The target was a bacterial HicA family toxin, the toxic partner in a type II toxin-antitoxin system. Its binding site spanned β-strands, adjoining loops and one face of a helix.

Target sequence: MTSGLPVLSGRKVVRILEKFGWQVVRQSSSHIIMVKEGEAVTLSVPDHYEVAKGTLRSLIRSAGLTVEQFVSAI

Starting design, an 88-residue minibinder: LKEKYLKKFEKIQKQALKADPEAETQVNTLYLSIEDAVKKGKVLKHAKKLEQMANENIEDAKEAGKKKLKNLYIKMRKLFREYYKKIS

Here is the predicted structure of the unmutated complex.
Amino acid sequence: MTSGLPVLSGRKVVRILEKFGWQVVRQSSSHIIMVKEGEAVTLSVPDHYEVAKGTLRSLIRSAGLTVEQFVSAI
Amino acid sequence: LKEKYLKKFEKIQKQALKADPEAETQVNTLYLSIEDAVKKGKVLKHAKKLEQMANENIEDAKEAGKKKLKNLYIKMRKLFREYYKKIS
């Protein structure tokens, strides 16, 4: 369980991830696609008003961040 | 070779989205990561991380009791391993 993570919108998550060097490369009506140079991972961030905490923990893990790193950049 | 496998990965991705629309973020993050690596010829470089992502998705689906989604992730991991073996 990902208790302790804040409630964030998808667009806020994108802005936080941009601080760690992730860039938006594509956006649909429901998802924002991000890449980072040198990284194997392509992120798909839901453009929801509220991102489920399990989804957020998965995105943080896929971005190569600890929860502490992510939260400190909010 | 790439086109054959890319079609197979996409088929599994579509099946997973139909089986669990709520998992779209995790399904697409894994699928798009594999697709990009195959298209750019970076599978050998990124194989360890891509398999790790698949393993994490499998475990998450298992813990959530989502048997059909778990099996589709296992199928995607198997297909990835098959592709890796053919190009190594």

Binder helix 2 lay along the target's T42, L43 and S44, reaching H31, P46 and the target helix. Binder helix 3 covered the target's loop residues A40 and V41 and its helical R61. Every structure and binding effect here was computed, and none was measured.

## Candidate 1: D36N

Binder D36, on helix 2, only grazed target T42. The binder with D36N was predicted to be a stronger hit than the starting design, and it became the current lead. N36 touched T42 just as lightly, so the contacts did not explain the gain. Removing a negative charge at the interface rim may have helped.

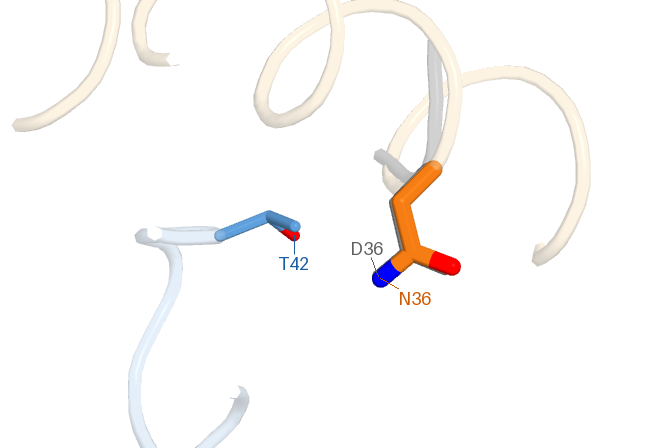
D36N near target T42, with the old side chain in gray, the new one in orange and target residues in blue. Only one of the repeated predictions is pictured each time, with dashes for its possible hydrogen bonds; the description keeps to bonds found in a majority of the models.

## Candidate 2: S33K

Binder S33, on helix 2, rested against target V41 and hydrogen-bonded to the backbone of T42. If S33K were made, binding would probably be severely compromised relative to the current lead. The variant could not be placed on the target with confidence. A serine so close to the target backbone likely left too little room for lysine.

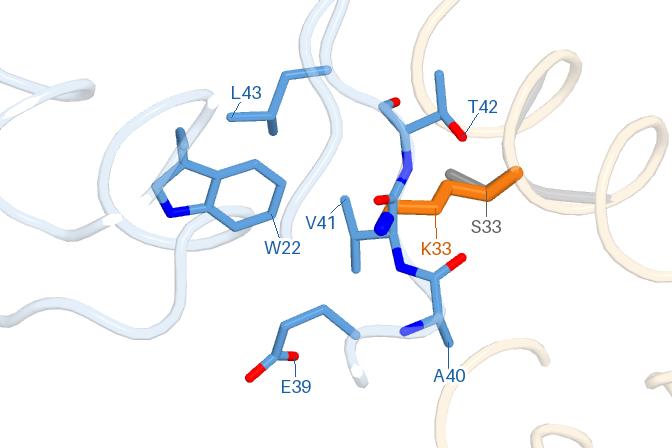
S33K laid onto the earlier design's pose, beside target W22 and E39 through L43.

## Candidate 3: L32Q

Binder L32, on helix 2, packed against target T42. For the L32Q variant, the modelled interface bound far worse than that of the current lead. No reliable pose emerged. Glutamine is close to leucine in size, so the loss of leucine's shape and nonpolar surface was a likelier cause than bulk.

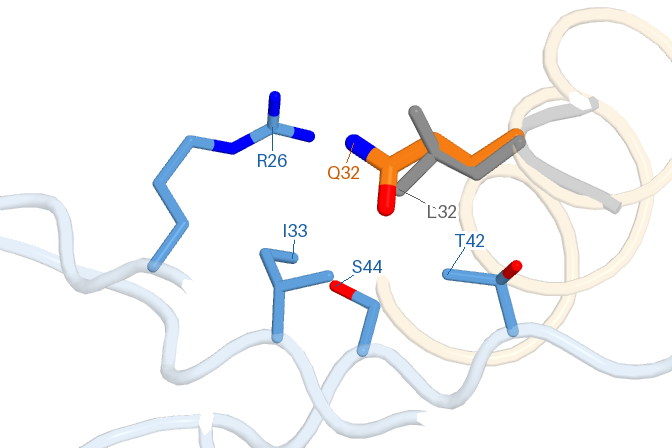
L32Q with target R26, I33, T42 and S44.

## Candidate 4: L32I

This mutation replaced the same leucine, which lay on target T42, with its isomer. Variant L32I behaved in the prediction as a compromised binder next to the current lead. I32 still met T42, and binder N36 gained a hydrogen bond to it, but binder S33 lost its packing on target V41. Isoleucine branches nearer the backbone, which may have shifted how the helix sat.

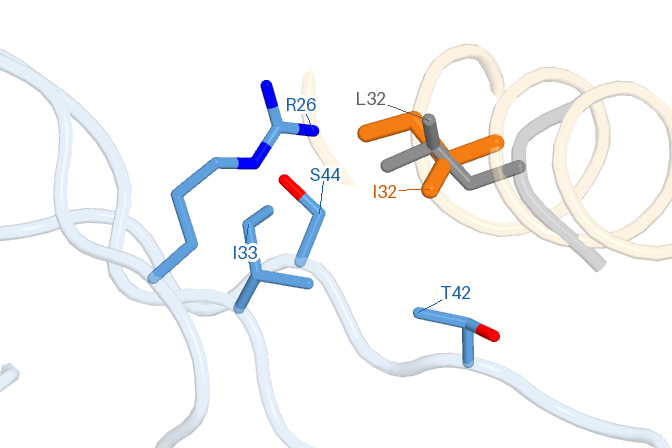
L32I with target R26, I33, T42 and S44.

## Candidate 5: S33L

Leucine replaced the binder serine that touched target V41 and bonded to the T42 backbone. S33L was predicted to weaken affinity sharply compared with the current lead. As with lysine, no dependable pose was found. Both residues are larger than serine and lack its hydroxyl, suggesting a tight space suited to a small hydrogen-bonding side chain.

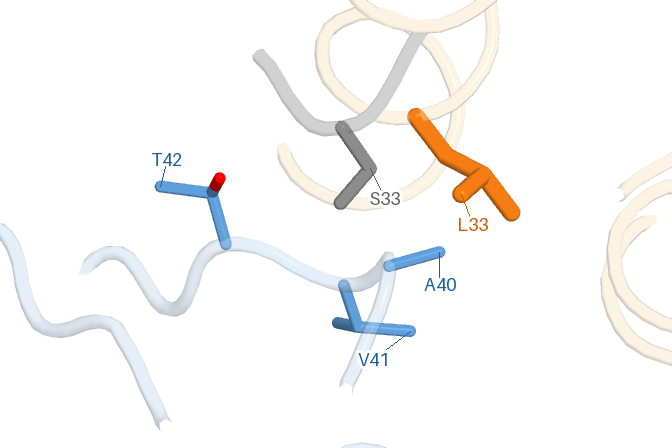
S33L with target A40, V41 and T42.

## Candidate 6: T29Q

Binder T29, on helix 2, packed against target L43 and hydrogen-bonded to the backbone of S44. The binder with T29Q was a weaker predicted hit than the current lead. Q29 kept those interactions, added packing on S44 and reached target S62 with a hydrogen bond. The extra contacts did not pay off, perhaps because a flexible amide fitted less snugly than compact threonine.

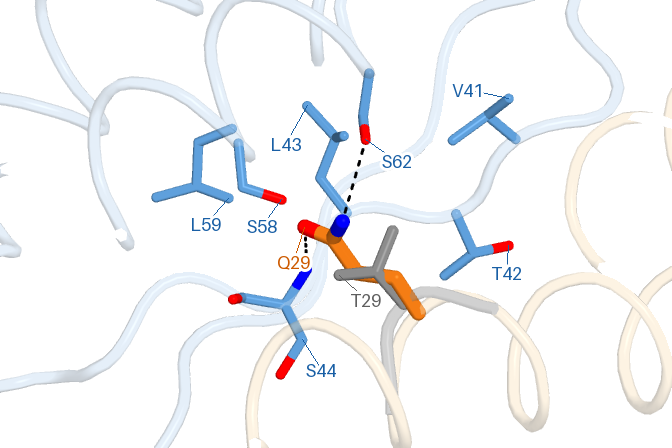
T29Q with target V41 through S44, S58, L59 and S62.

## Candidate 7: T25S

Binder T25, on helix 2, sat against target P46, T55 and L59. If T25S were made, binding would probably be greatly improved over the current lead, and this variant took its place, carrying D36N with it. S25 stayed on P46, gave up T55 and L59, and formed a hydrogen bond to the target's S44 backbone. Dropping the methyl group plausibly let the hydroxyl settle against the strand.

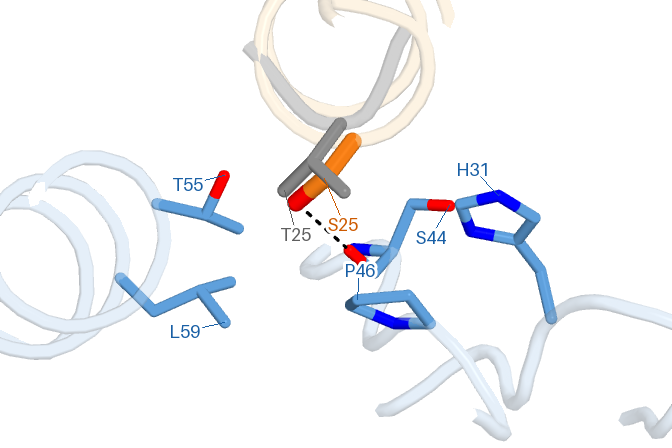
T25S with target H31, S44, P46, T55 and L59.

## Candidate 8: L32F

In the new lead, binder L32 packed against target I33 as well as T42. For the L32F variant, the interface was computed to bind worse than the current lead's. F32 touched the same residues, so the contacts alone gave no reason for the drop. A flat, rigid ring may have matched this surface less well than leucine.

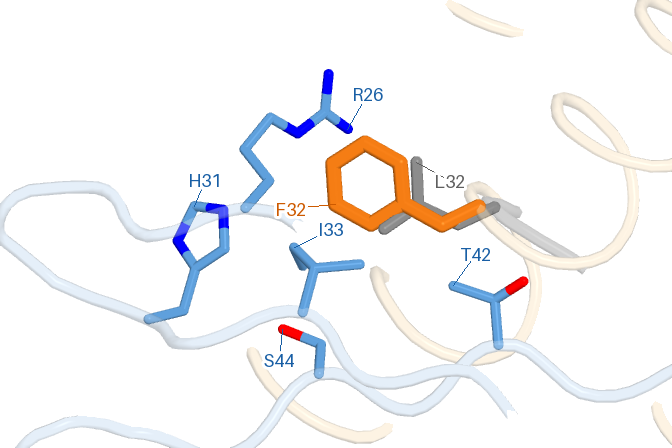
L32F with target R26, H31, I33, T42 and S44.

## Candidate 9: L32V

This mutation shortened the binder leucine lying across target I33 and T42. Variant L32V was modelled as a badly compromised binder relative to the current lead. V32 held T42 but no longer reached I33, likely leaving the patch underfilled. New hydrogen bonds from binder Q26 to target S58 and from binder N36 to target T42 did not compensate.

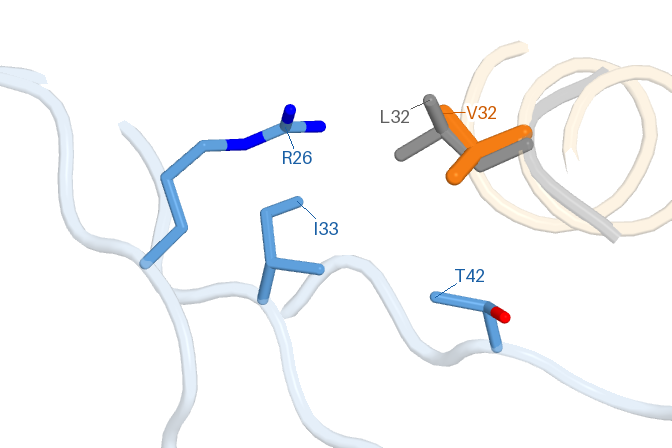
L32V with target R26, I33 and T42.

## Candidate 10: K8E

Binder K8, on helix 1, had no lasting contact with the target. K8E was predicted to leave affinity about as it was, and the current lead was kept. E8 also stayed clear of the target, although binder Q26 gained a hydrogen bond to target S58. The position was probably too remote for the charge reversal to matter.

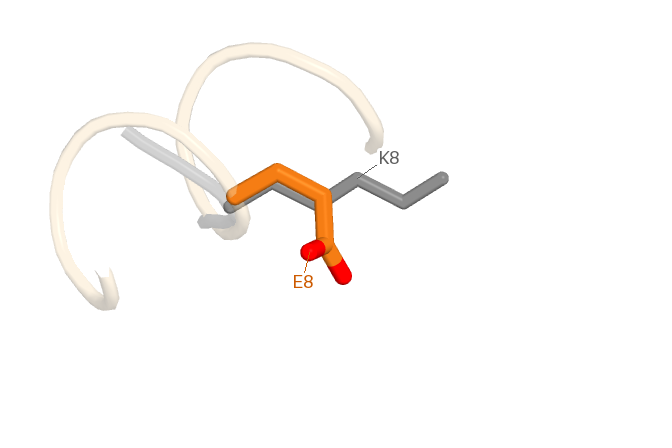
K8E, with no target residue close enough to be drawn.

## Candidate 11: D60N

Binder D60, on helix 3, formed a salt bridge with target R61. The binder with D60N was expected to be a weaker hit than the current lead. N60 made no persistent target contact, and binder E56 lost its packing against R61. The negative charge likely both attracted the arginine and held it in place for E56.

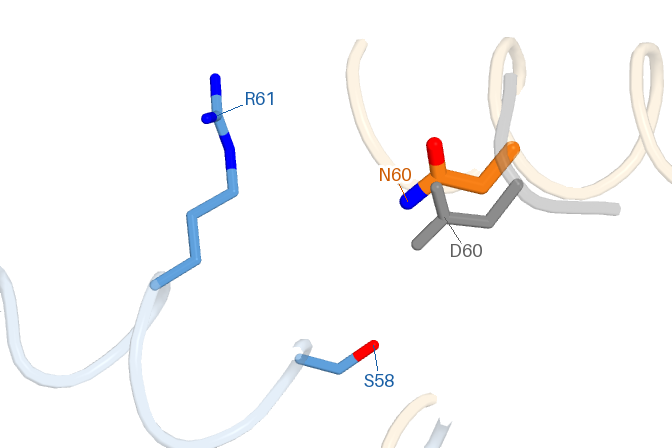
D60N with target S58 and R61.

## Candidate 12: S25H

Binder S25 hydrogen-bonded to the target's S44 backbone and touched P46. If S25H were made, binding would probably fall far below that of the current lead. H25 packed on target P46 and T55 and bonded to S58, but the S44 bond was gone. Binder T29 also lost target L43, and binder E56 lost its packing and salt bridge with target R61. The ring seemed to wedge the partners apart, consistent with serine outperforming the larger threonine.

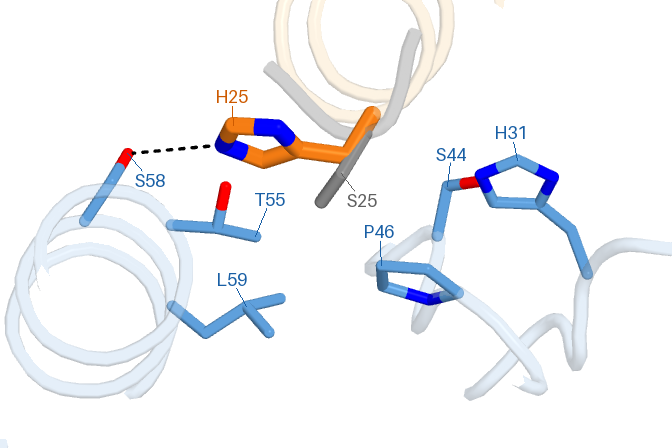
S25H with target H31, S44, P46, T55, S58 and L59.

## Candidate 13: L32H

Histidine replaced the binder leucine that covered target I33 and T42. For the L32H variant, the predicted interface bound worse than the current lead's. H32 kept only T42. A polar ring was probably a poor substitute for leucine beside the hydrocarbon side chain of I33.

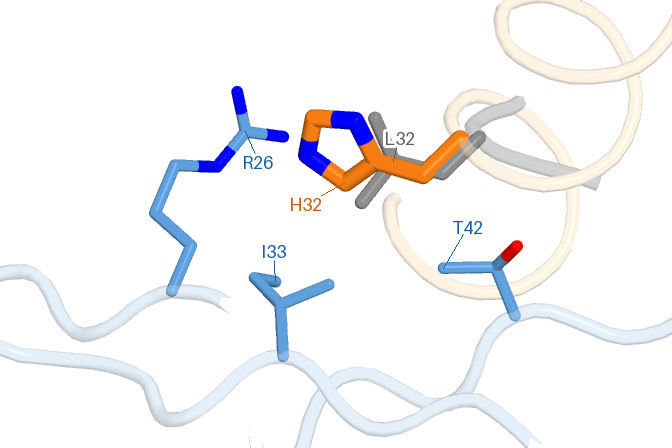
L32H with target R26, I33 and T42.

## Candidate 14: T29N

This mutation put a short amide in place of the binder threonine that met target L43 and the S44 backbone. Variant T29N behaved computationally as a far poorer binder than the current lead. N29 retained both interactions, so the contacts did not account for the loss. Together with T29Q, the result suggested that threonine's branched shape and methyl group suited the space beside L43 better than an amide.

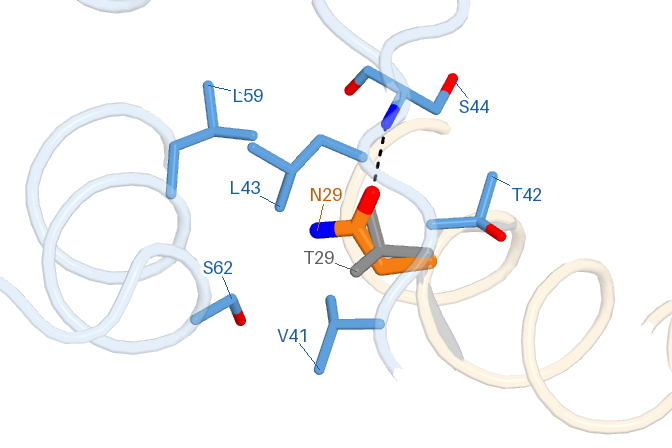
T29N with target V41 through S44, L59 and S62.

## Candidate 15: L32E

A negative charge replaced binder L32 at its contact with target I33 and T42. L32E was predicted to weaken affinity relative to the current lead. E32 preserved that packing and added a salt bridge with target R26. The ion pair may not have repaid the cost of stripping water from a carboxylate and losing leucine's nonpolar fit.

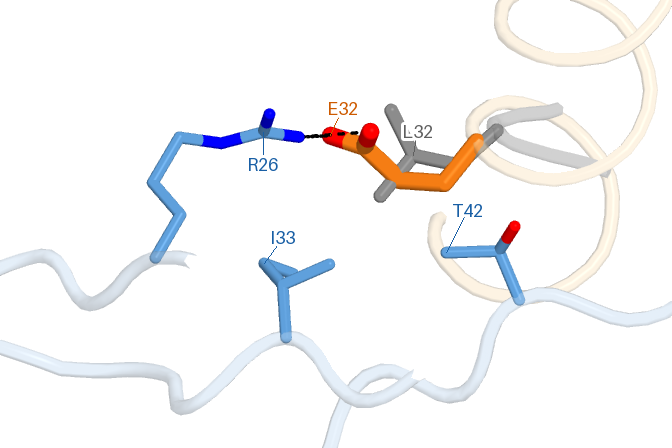
L32E with target R26, I33 and T42.

## Candidate 16: Q26P

Binder Q26, on helix 2, only brushed target S58 and R61. The binder with Q26P was a comparable predicted hit to the current lead, which stayed in place. P26 made faint contact with S58 alone. Glutamine apparently contributed little, and proline, usually disruptive within a helix, may have been tolerated this near its start.

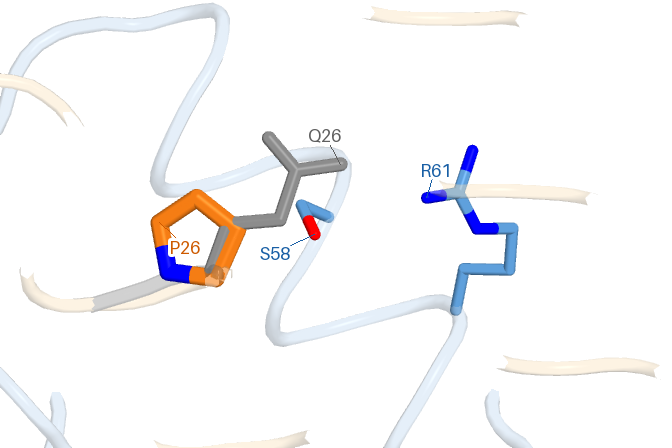
Q26P with target S58 and R61.

## Candidate 17: E24F

Binder E24, on helix 2, packed against target H31 and hydrogen-bonded to it. If E24F were made, binding would probably be essentially untouched, so the current lead stood. F24 lay against H31 without the hydrogen bond. Elsewhere, binder Q26 bonded to target S58 and binder S25 lost its packing on target P46. Either the H31 bond was worth little or these changes balanced out.

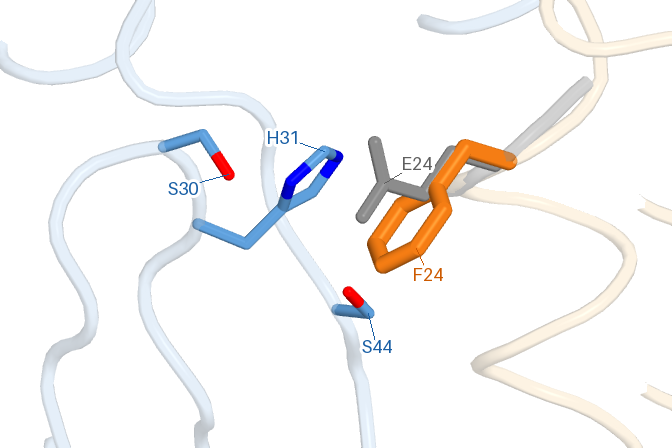
E24F with target S30, H31 and S44.

## Candidate 18: E24Q

This mutation removed the charge from the binder glutamate that leaned on and bonded to target H31. For the E24Q variant, the modelled interface bound about the same as the current lead's, and the mutation was not carried forward. Q24 kept both interactions with H31. As with phenylalanine, the negative charge appeared dispensable.

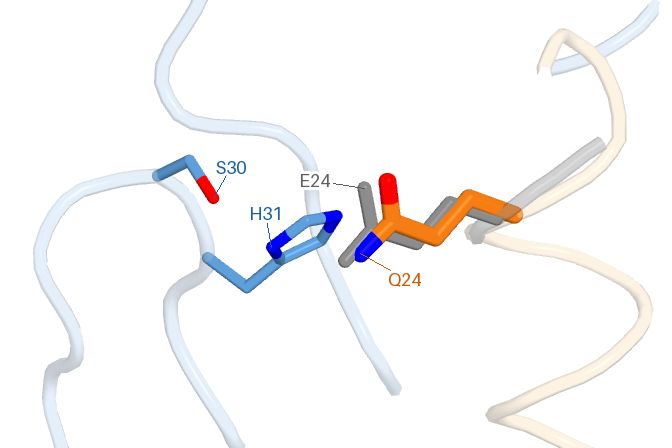
E24Q with target S30 and H31.

## What the predictions favored

The best design overall was candidate 7, combining D36N and T25S. It had a confidently modelled interface and was predicted to bind far better than the starting design.

Final sequence: LKEKYLKKFEKIQKQALKADPEAESQVNTLYLSIENAVKKGKVLKHAKKLEQMANENIEDAKEAGKKKLKNLYIKMRKLFREYYKKIS

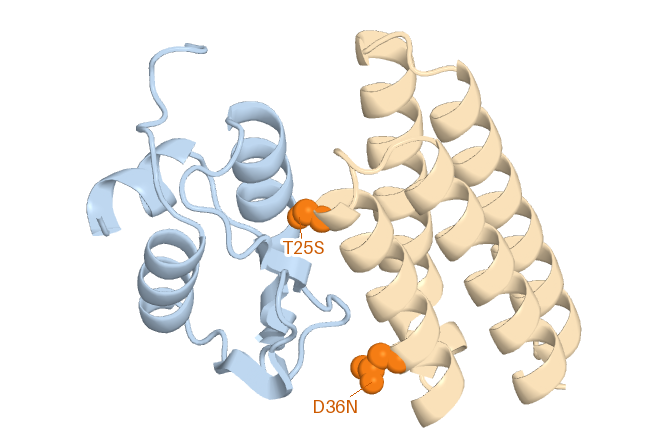
The whole final complex, with the target in pale blue, the binder in pale orange and the side chains that differ from the start as orange spheres.

The predictions favored a close fit between binder helix 2 and the target backbone from T42 to S44, made by small hydroxyl side chains: serine at binder position 25, threonine at 29 and serine at 33. At binder position 32, leucine over target I33 and T42 beat every alternative tried, whether nonpolar, aromatic, polar or charged.

On binder helix 3, the predictions favored a negative charge at position 60, joining E56 against target R61, while neutral asparagine was preferred to aspartate at position 36 on helix 2. Binder H46, K49 and M53 covered the target's A40 and V41 loop but were not varied. Binder positions 8, 24 and 26 tolerated the substitutions tried.

The changes to avoid, by these predictions, were bulk at binder positions 25 and 33, amides at 29, replacing leucine at 32 and neutralizing 60. Added hydrogen bonds or salt bridges did not make up for giving up the preferred side chains on helix 2.